Mutational analysis of an antibody Fv designed against a DUF6221 family protein

The target is a DUF6221 family protein from uncultured Jatrophihabitans sp.

Target sequence (residues cited without a prefix): MVEPAAATGHPLPWARKDIVSASVTPSTLDELVGFLLARLDDDDAAIAGLHDGDERERRQAEARSHRAVVASAQQLLELRGQPNEKAVRDLAQSILRSLATPYAAHPAFREEWHAATR

Starting Fv (heavy chain H: and light chain L:, each numbered sequentially): VH: EVQLQQSGAELVRPGASVKLSCTASGFDITNFFIHWVKQRPEQGLEWIGRIYPKEGSTRYAPKFQDKATITADTSSNTAYLQLSSLTSEDTAVYYCTRMLIIGLDGEDYWGQGTTLTVSS VL: DIQMTQTTSSLSASLGDRVTISCRASQDVSNLLNWYQQKPDGTVKLLIYYASNLESGVPSRFSGSGSGTDYSLTISNLEQEDIATYFCQQVLQLPFTFGGGTKVEIK

Modelled complex:
């Protein structure tokens, strides 16, 4: 098993000051977040078209929950100076990759976003 | 230096269309959501929609679904807002922004605004 | 759509005062809540994201608090440069709606 793309040396977003100064290209992890948010936008559009009001409301609540989980994972990626910092960041990335799994057939999905196998 | 530079003020007649531009410098818009926001005189801010330029995908607030078209040209690093069938209700300042929605880059940037006046 | 309400449209305060601006959402926004400052010249800046995270370069006299449907922005020591209109915005669910704004003036 080759290492996941996140493990191939790309710095995490909290090193952004240096990255912004030297480069404006987002990390592979930032691209995964962008992909997820775009897919959640697609879902919102599809949900808005649903006729059944109870199903639409439940699907809207699920979409809100998924957006909140993405936000929580991104907040964890901003942590600094904690004893278990690496483990927390690895978990946050795993959560984001897991959330991307339902969209693996989408043309913009990248193969390095699959959840790692152990 | 990161900037979003917007096109100059526009004076247009009712019924016409207009295309406003927002050019980024200091970053590549390809992987960042670019949002458009409307502000009428003495009124608050209204979110119009956003584009993900990497995919060209867009979403709009329902109020603007039939009014606004957002596009991007990654080769010129520019996002656009086109407004159609203009009325006096479209008279406003329009902002483009790389709005922070947690963690996509850690920093928020707004253009200076473009004043649109719709008048006969 | 999630409605955002800032019931105070304007307020006057003295230099050095502690100022608190309230924002209420029509439903839980899970801390996906931004605060913006718009200066009289039209310049817009993000102050607070994720309800309480201070944006880079924003003075520490600004703080955000709240959860669920009720959020607040606090300016601990009002300065002349803080004359502006302050907007909240939820970023949980499209469309990303703003509050009506609260104008802060020095009396």
């Amino acid at each position: 098993m080759v290492e996941p793309a996140a493990a191939t040396g790309h710095p995490l977003p909290w090193a952004r000051k240096d990255i912004v100064s030297a480069s404006v290209t987002p990390s592979t992890l930032d691209e995964l977040v962008g992909f997820l948010l775009a897919r959640l936008d697609d879902d919102d559009a599809a949900i808005a078209g649903l006729h059944d009001g109870d199903e639409r409301e439940r699907r809207q609540a699920e979409a809100r929950s998924h957006r909140a989980v993405v936000a929580s994972a991104q907040q964890l990626l901003e942590l600094r100076g904690q004893p278990n910092e690496k483990a927390v960041r690895d978990l946050a990335q795993s959560i984001l990759r897991s959330l991307a799994t339902p969209y693996a057939a989408h043309p913009a999905f990248r193969e390095e976003w699959h959840a790692a196998t152990r | 230096e990161v900037q979003l530079q917007q096109s100059g003020a526009e004076l247009v007649r009712p019924g016409a269309s207009v295309k406003l531009s927002c050019t980024a410098s200091g970053f590549d818009i390809t992987n960042f959501f670019i949002h458009w926001v409307k502000q009428r005189p003495e009124q608050g801010l209204e979110w119009i929609g956003r584009i993900y330029p990497k995919e060209g995908s867009t979403r709009y607030a329902p109020k603007f679904q039939d009014k606004a078209t957002i596009t991007a040209d990654t080769s010129s690093n520019t996002a656009y807002l086109q407004l159609s069938s203009l009325t006096s209700e479209d008279t406003a300042v329009y902002y483009c922004t790389r709005m922070l929605i947690i963690g996509l880059d850690g920093e928020d940037y707004w253009g200076q605004g473009t004043t649109l006046t719709v008048s006969s | 759509d999630i409605q955002m309400t800032q019931t105070t449209s304007s307020l006057s305060a003295s230099l050095g005062d502690r100022v608190t601006i309230s924002c209420r959402a029509s439903q839980d926004v899970s801390n996906l809540l931004n605060w913006y400052q718009q200066k009289p010249d039209g310049t817009v800046k993000l102050l607070i994201y994720y309800a309480s995270n201070l944006e880079s370069g924003v003075p520490s006299r600004f703080s955000g608090s709240g959860s669920g449907t009720d959020y607040s922005l606090t300016i601990s020591n009002l300065e002349q440069e803080d004359i502006a209109t302050y907007f909240c915005q939820q970023v949980l669910q499209l469309p990303f709606t703003f509050g009506g704004g609260t104008k802060v003036e020095i009396k």

All structures and effects described here are computed predictions, and none has been measured in the laboratory.

(1) H:L104D replaces a CDR-H3 leucine that rests against D30. Predicted affinity is about the same as for the starting design, which remains the reference. The aspartate finds no stable partner, and H:F33 loses contact with G34 as the Fv shifts. The leucine contact appears to contribute little.

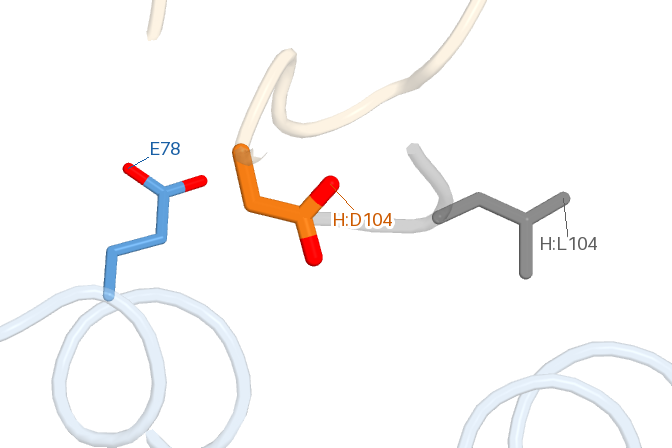
H:L104D near target E78, with the earlier binder superposed on the new pose (old side chain gray, new side chain orange, target residues blue). Throughout, dashed lines are the polar contacts of just the one model drawn; a bond that most other predictions lack is treated as absent in the text.

(2) H:Y52R+H:E55R+H:G103S alters two loops. In CDR-H2, H:Y52 lies against G34 and A38, and H:E55 forms a salt bridge with R39; in CDR-H3, H:G103 grazes Q74 and E78. The variant is predicted to impair binding severely, and no reliable bound structure emerges. Turning the partner of R39 into a like charge is a plausible cause, as is losing the tyrosine's packing, but the three effects cannot be separated.

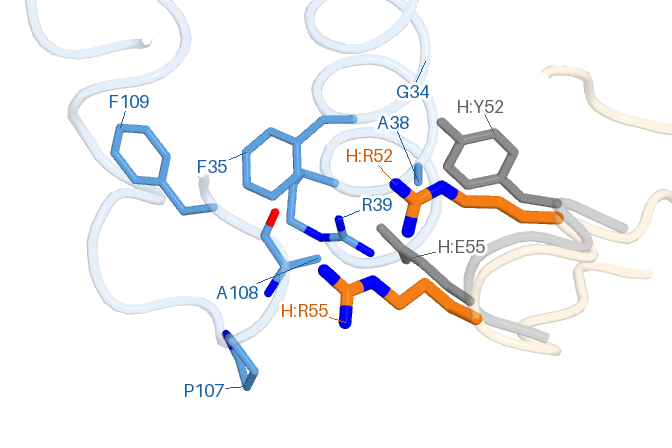
H:Y52R and H:E55R, superposed on the reference pose, with target G34, A38, R39 and A108.

(3) H:N31S shortens a CDR-H1 residue that contacts E31. Predicted affinity is essentially unchanged, and the mutation is not kept. The serine makes no persistent contact and H:F33 separates from G34, suggesting that neither lost interaction is critical.

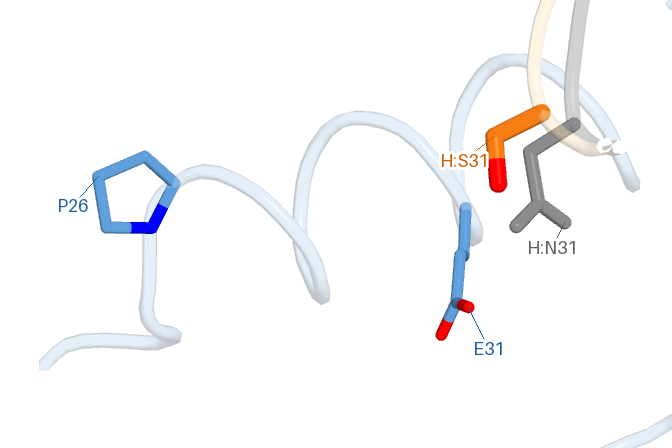
H:N31S with target P26 and E31.

(4) H:R59N replaces a CDR-H2 arginine that forms a salt bridge with D42, hydrogen bonds to the D41 backbone and lies along D41 and A45. Predicted affinity is much lower. The Fv can no longer be placed with confidence, perhaps because the short, neutral asparagine supplies neither the reach nor the charge with which arginine engages this acidic patch.

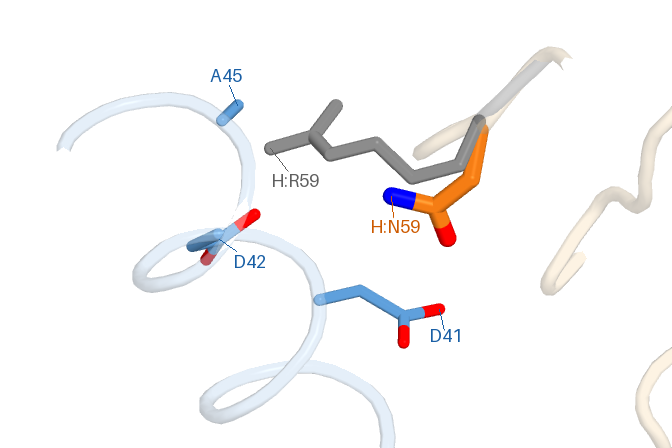
H:R59N, superposed on the reference pose, with target D41, D42 and A45.

(5) L:S30R changes a CDR-L1 serine that only brushes A68. A large drop in predicted affinity follows. The binding mode becomes uncertain, so no new contacts can be assigned. A bulky cation may be poorly accommodated near R64.

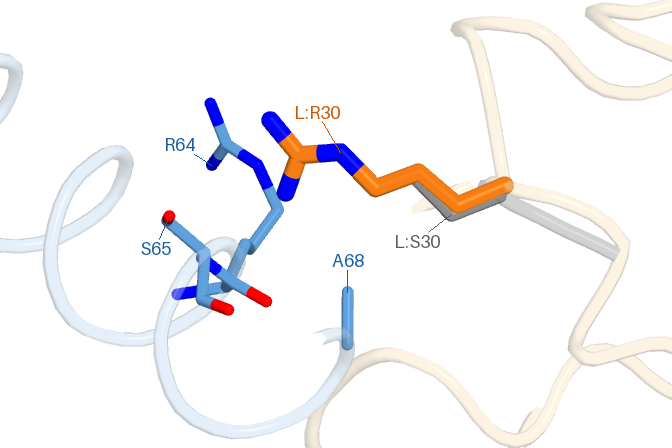
L:S30R, superposed on the reference pose, with target R64, S65 and A68.

(6) H:G103L adds a hydrophobic side chain where the CDR-H3 glycine skims Q74 and E78. The mutation is predicted to improve binding, and this variant becomes the reference. The leucine itself still makes only marginal contact. In the adjusted pose, however, H:I102 meets L37, and H:R50 settles against D41 and away from the like charge of R67, while H:N31 leaves E31. The benefit may be indirect, through the conformation of the loop.

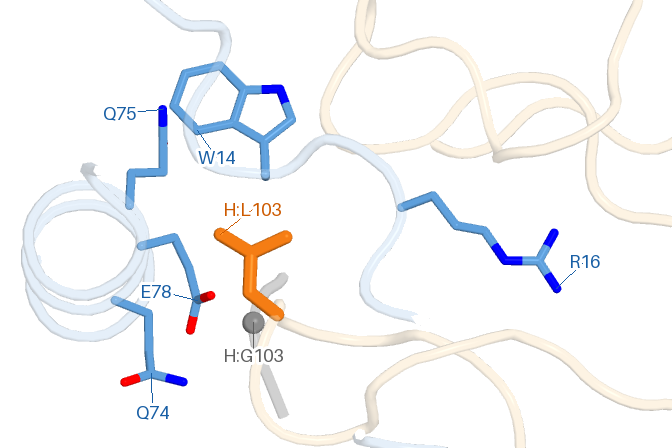
H:G103L with target Q74, Q75 and E78.

(7) H:F33R+H:R50Y+H:E107Y spans all three heavy-chain CDRs. H:F33 covers L37 and A38, H:R50 forms a salt bridge with D41, and H:E107 lies just within reach of K17. Predicted affinity is far lower than that of the reference. H:R33 now hydrogen bonds to the G34 backbone, H:Y50 contacts and hydrogen bonds to D41, and H:Y107 has no stable partner; H:I102 moves from L37 to D30. The new hydrogen bonds probably fail to compensate for the lost nonpolar packing and charge pair, although no single mutation can be blamed.

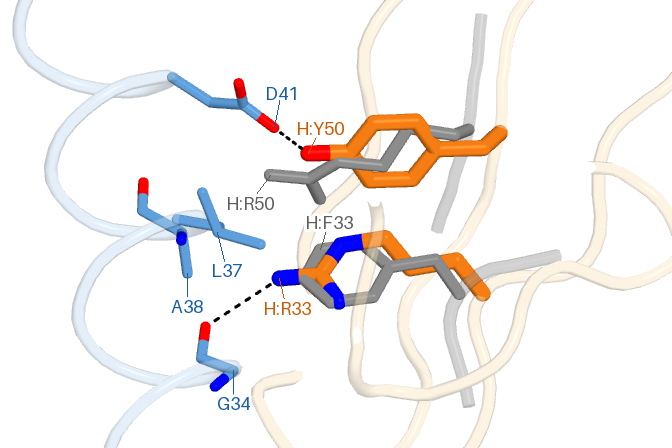
H:F33R and H:R50Y with target G34, L37, A38 and D41.

(8) L:Y49F+L:S56D+L:Q93G changes a framework tyrosine with no persistent contact in this reference, a CDR-L2 serine that grazes R16, and a CDR-L3 glutamine that lies against R64 and hydrogen bonds to it. The combination is predicted to impair binding. L:F49 and L:D56 do not engage the target, and L:G93 scarcely reaches R64, which picks up L:I2 instead. L:L92 also loses its backbone hydrogen bond to R67. Removal of the glutamine, perhaps with a loosening of CDR-L3, is a likely contributor but is not tested alone.

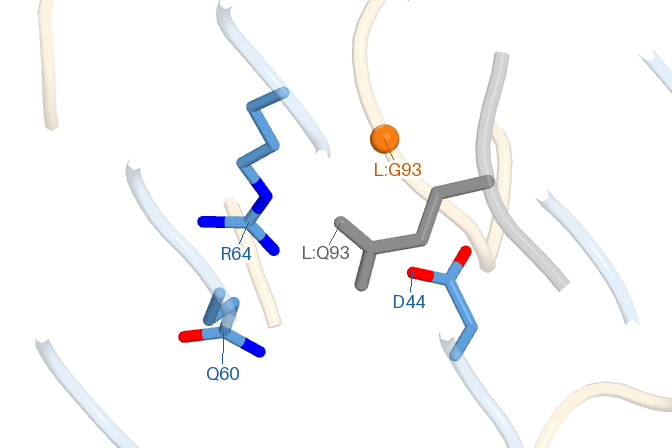
L:Q93G with target D44, Q60 and R64.

(9) In H:N31G+H:L103R+H:Y109G, the outgoing asparagine contacts P26, the leucine lightly touches Q74 and E78, and the CDR-H3 tyrosine has no stable target contact. Predicted affinity is comparable, so the reference stands. Neither glycine engages the target. H:R103 gains a backbone hydrogen bond to E78, which may be offset by loss of the H:I102 contact with L37 and the L:L92 bond to R67.

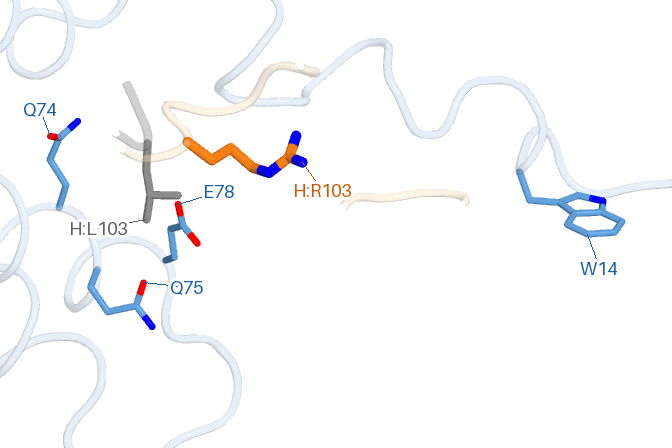
H:L103R with target W14, Q74, Q75 and E78.

(10) H:G26V+H:R59W+L:S56L replaces the arginine that pairs with D42 and contacts A45, along with two peripheral residues: H:G26 in CDR-H1, near S21 and A22, and L:S56, near R16. Predicted affinity is higher, and all three mutations enter the reference. H:W59 lies over A38 and D41 and hydrogen bonds to D42, whereas H:V26 and L:L56 merely brush W14 and T8, respectively. The indole plausibly suits this helix by combining a broad packing face with a hydrogen-bond donor, though this variant alone cannot assign the gain.

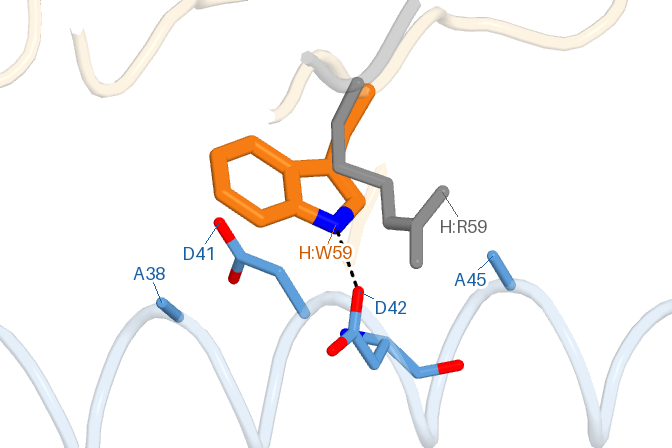
H:R59W with target A38, D41, D42 and A45.

(11) H:W59R reverts only the tryptophan that contacts A38, D41 and D42. The reversion is predicted to impair binding strongly. Arginine recovers the D42 salt bridge and its contacts with D41 and A45, but the Fv shifts, detaching L:L94 from D44 and breaking a hydrogen bond between L:Q27 and R64. This isolates the tryptophan as important in the present background. Its packing, and the light-chain placement that accompanies it, seem to outweigh a salt bridge.

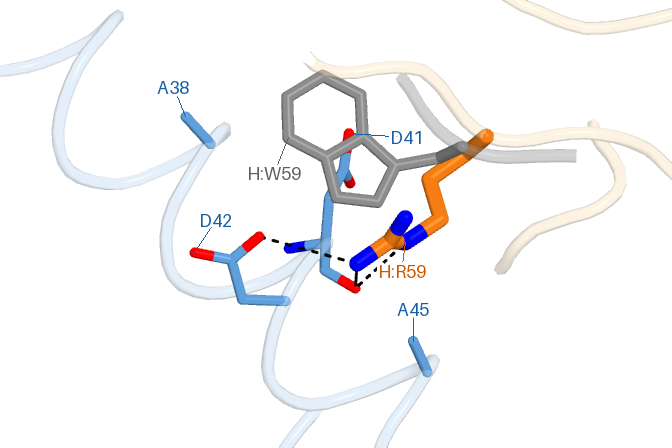
H:W59R with target A38, D41, D42 and A45.

(12) L:L92I exchanges isomers at a CDR-L3 position that leans on R64 and makes a backbone hydrogen bond to R67. Predicted affinity is higher, making this variant the reference. Isoleucine keeps both interactions, so the contacts do not explain the gain. Its β-branching may favor a suitable loop conformation.

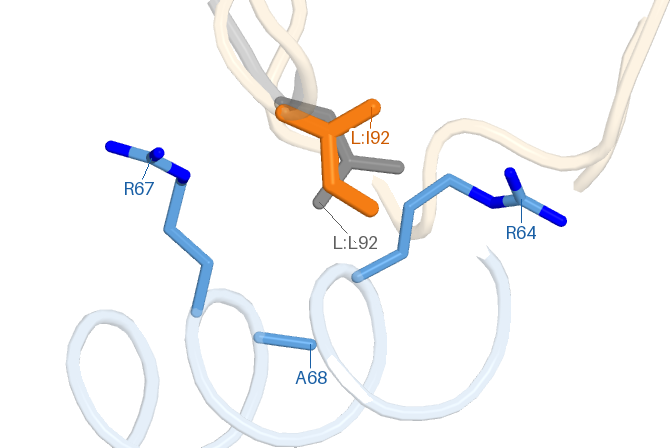
L:L92I with target R64, R67 and A68.

(13) H:L103G restores glycine in place of the leucine, which now sits against Q74 and E78. There is no appreciable change in predicted affinity, and leucine is retained. The glycine only grazes E78, and H:I101 loses a backbone hydrogen bond to Q74. The advantage of leucine in variant 6 thus appears to depend on the surrounding sequence.

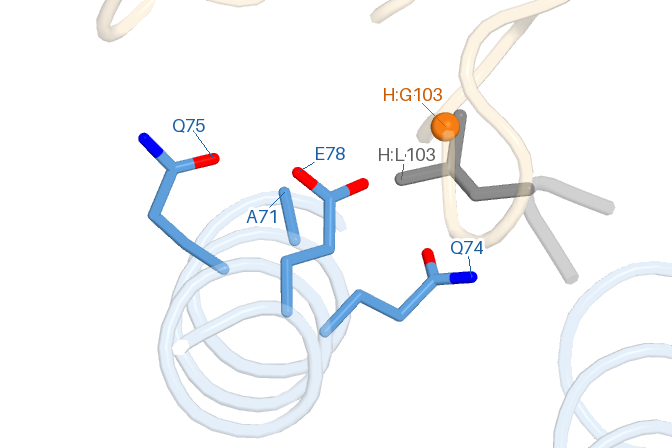
H:L103G with target A71, Q74, Q75 and E78.

(14) H:Y52K+H:S57G+L:L32P affects both chains. In CDR-H2, H:Y52 contacts G34 and H:S57 skims R39; in CDR-L1, L:L32 spans R67, A68 and A71. Predicted affinity falls sharply. H:K52 hardly reaches G34, H:G57 has no stable contact, and L:P32 retains only A71. H:F33 also loses L37, and H:W59 loses A38. Reduced packing on two helices, possibly with loop distortion by proline, could account for the result, but the individual contributions are unresolved.

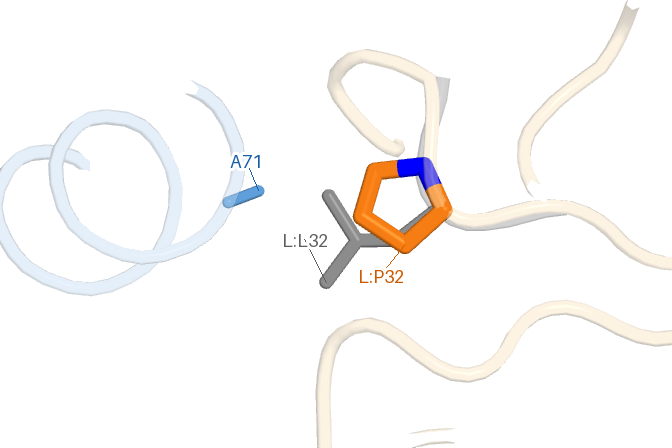
L:L32P with target A71, the earlier binder superposed on the new pose.

(15) L:I92F puts an aromatic ring in place of the isoleucine that contacts R64 and makes the backbone hydrogen bond to R67. The mutation is predicted to impair binding greatly. Phenylalanine preserves both interactions and adds packing against R67, but L:L32 loses R67 and A68. New contacts elsewhere, including H:L104 with L29 and L77, evidently do not compensate. The ring may crowd L:L32 off its site.

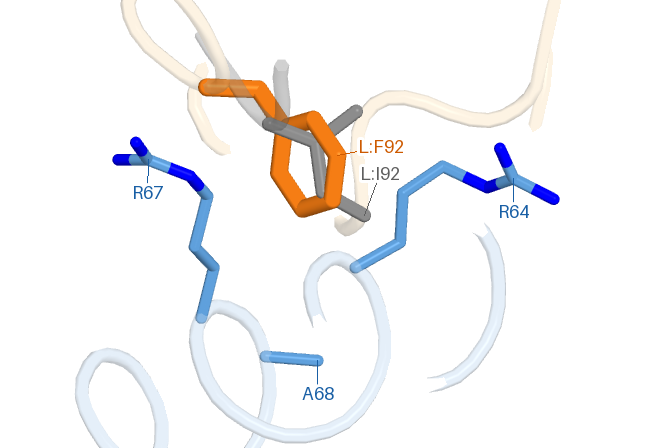
L:I92F with target R64, R67 and A68.

(16) H:L103N substitutes a polar amide for the leucine lying against Q74 and E78. Predicted affinity stays about level, and the reference is kept. The asparagine makes only glancing contact with E78, and L:L32 loses A68. As in variant 13, side-chain packing at this position seems dispensable in this background.

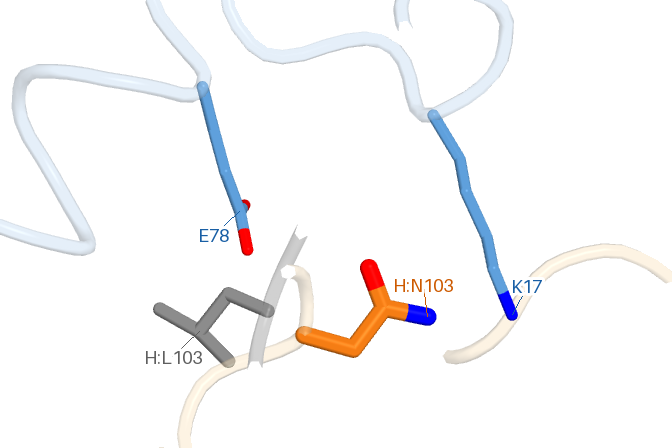
H:L103N with target K17 and E78, the earlier binder superposed on the new pose.

The best design overall is variant 12, which carries H:G26V+H:R59W+H:G103L+L:S56L+L:L92I. Its predicted affinity is much higher than that of the starting Fv, and its interface is modelled with confidence.

Final sequence: VH: EVQLQQSGAELVRPGASVKLSCTASVFDITNFFIHWVKQRPEQGLEWIGRIYPKEGSTWYAPKFQDKATITADTSSNTAYLQLSSLTSEDTAVYYCTRMLIILLDGEDYWGQGTTLTVSS VL: DIQMTQTTSSLSASLGDRVTISCRASQDVSNLLNWYQQKPDGTVKLLIYYASNLELGVPSRFSGSGSGTDYSLTISNLEQEDIATYFCQQVIQLPFTFGGGTKVEIK

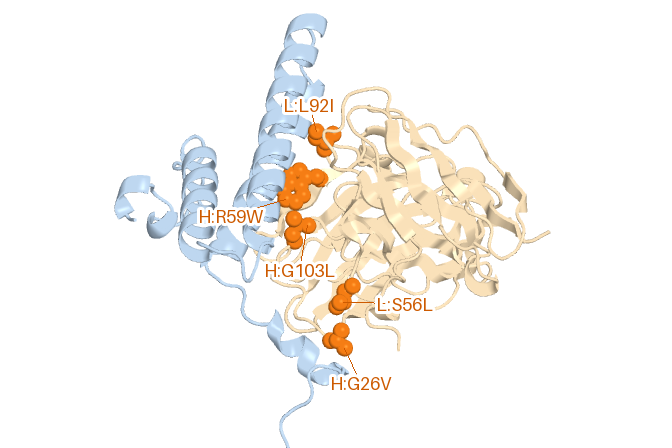
The final complex, with the target pale blue, the Fv pale orange and side chains that differ from the start as orange spheres.

Against the target helix running from D30 to D44, the predictions favor aromatic packing flanked by complementary charges. The clearest preference is for tryptophan at H:59, covering A38 and D41 while bonding to D42; arginine is less favorable, and asparagine is poor even relative to arginine. H:F33 and H:Y52 cover the G34, L37 and A38 surface, while H:R50, H:K54 and H:E55 pair with D41, E31 and R39, respectively. These appear worth preserving, although the evidence comes from combined mutations and H:K54 is never varied.

Against the helix bearing R64 to E78, the predictions favor moderately sized aliphatic residues: isoleucine at L:92 and, less certainly, leucine at L:32. Hydrogen-bonding side chains accompany them, with L:Q27 and L:Q93 at R64, L:N53 at Q75 and L:Y49 at E78. Positions H:31, H:104 and, in later backgrounds, H:103 are comparatively permissive. The predictions argue against phenylalanine at L:92 and arginine at L:30 and, on the weaker evidence of combinations, against cations at H:33, H:52 or H:55, tyrosine at H:50, proline at L:32 and glycine at L:93.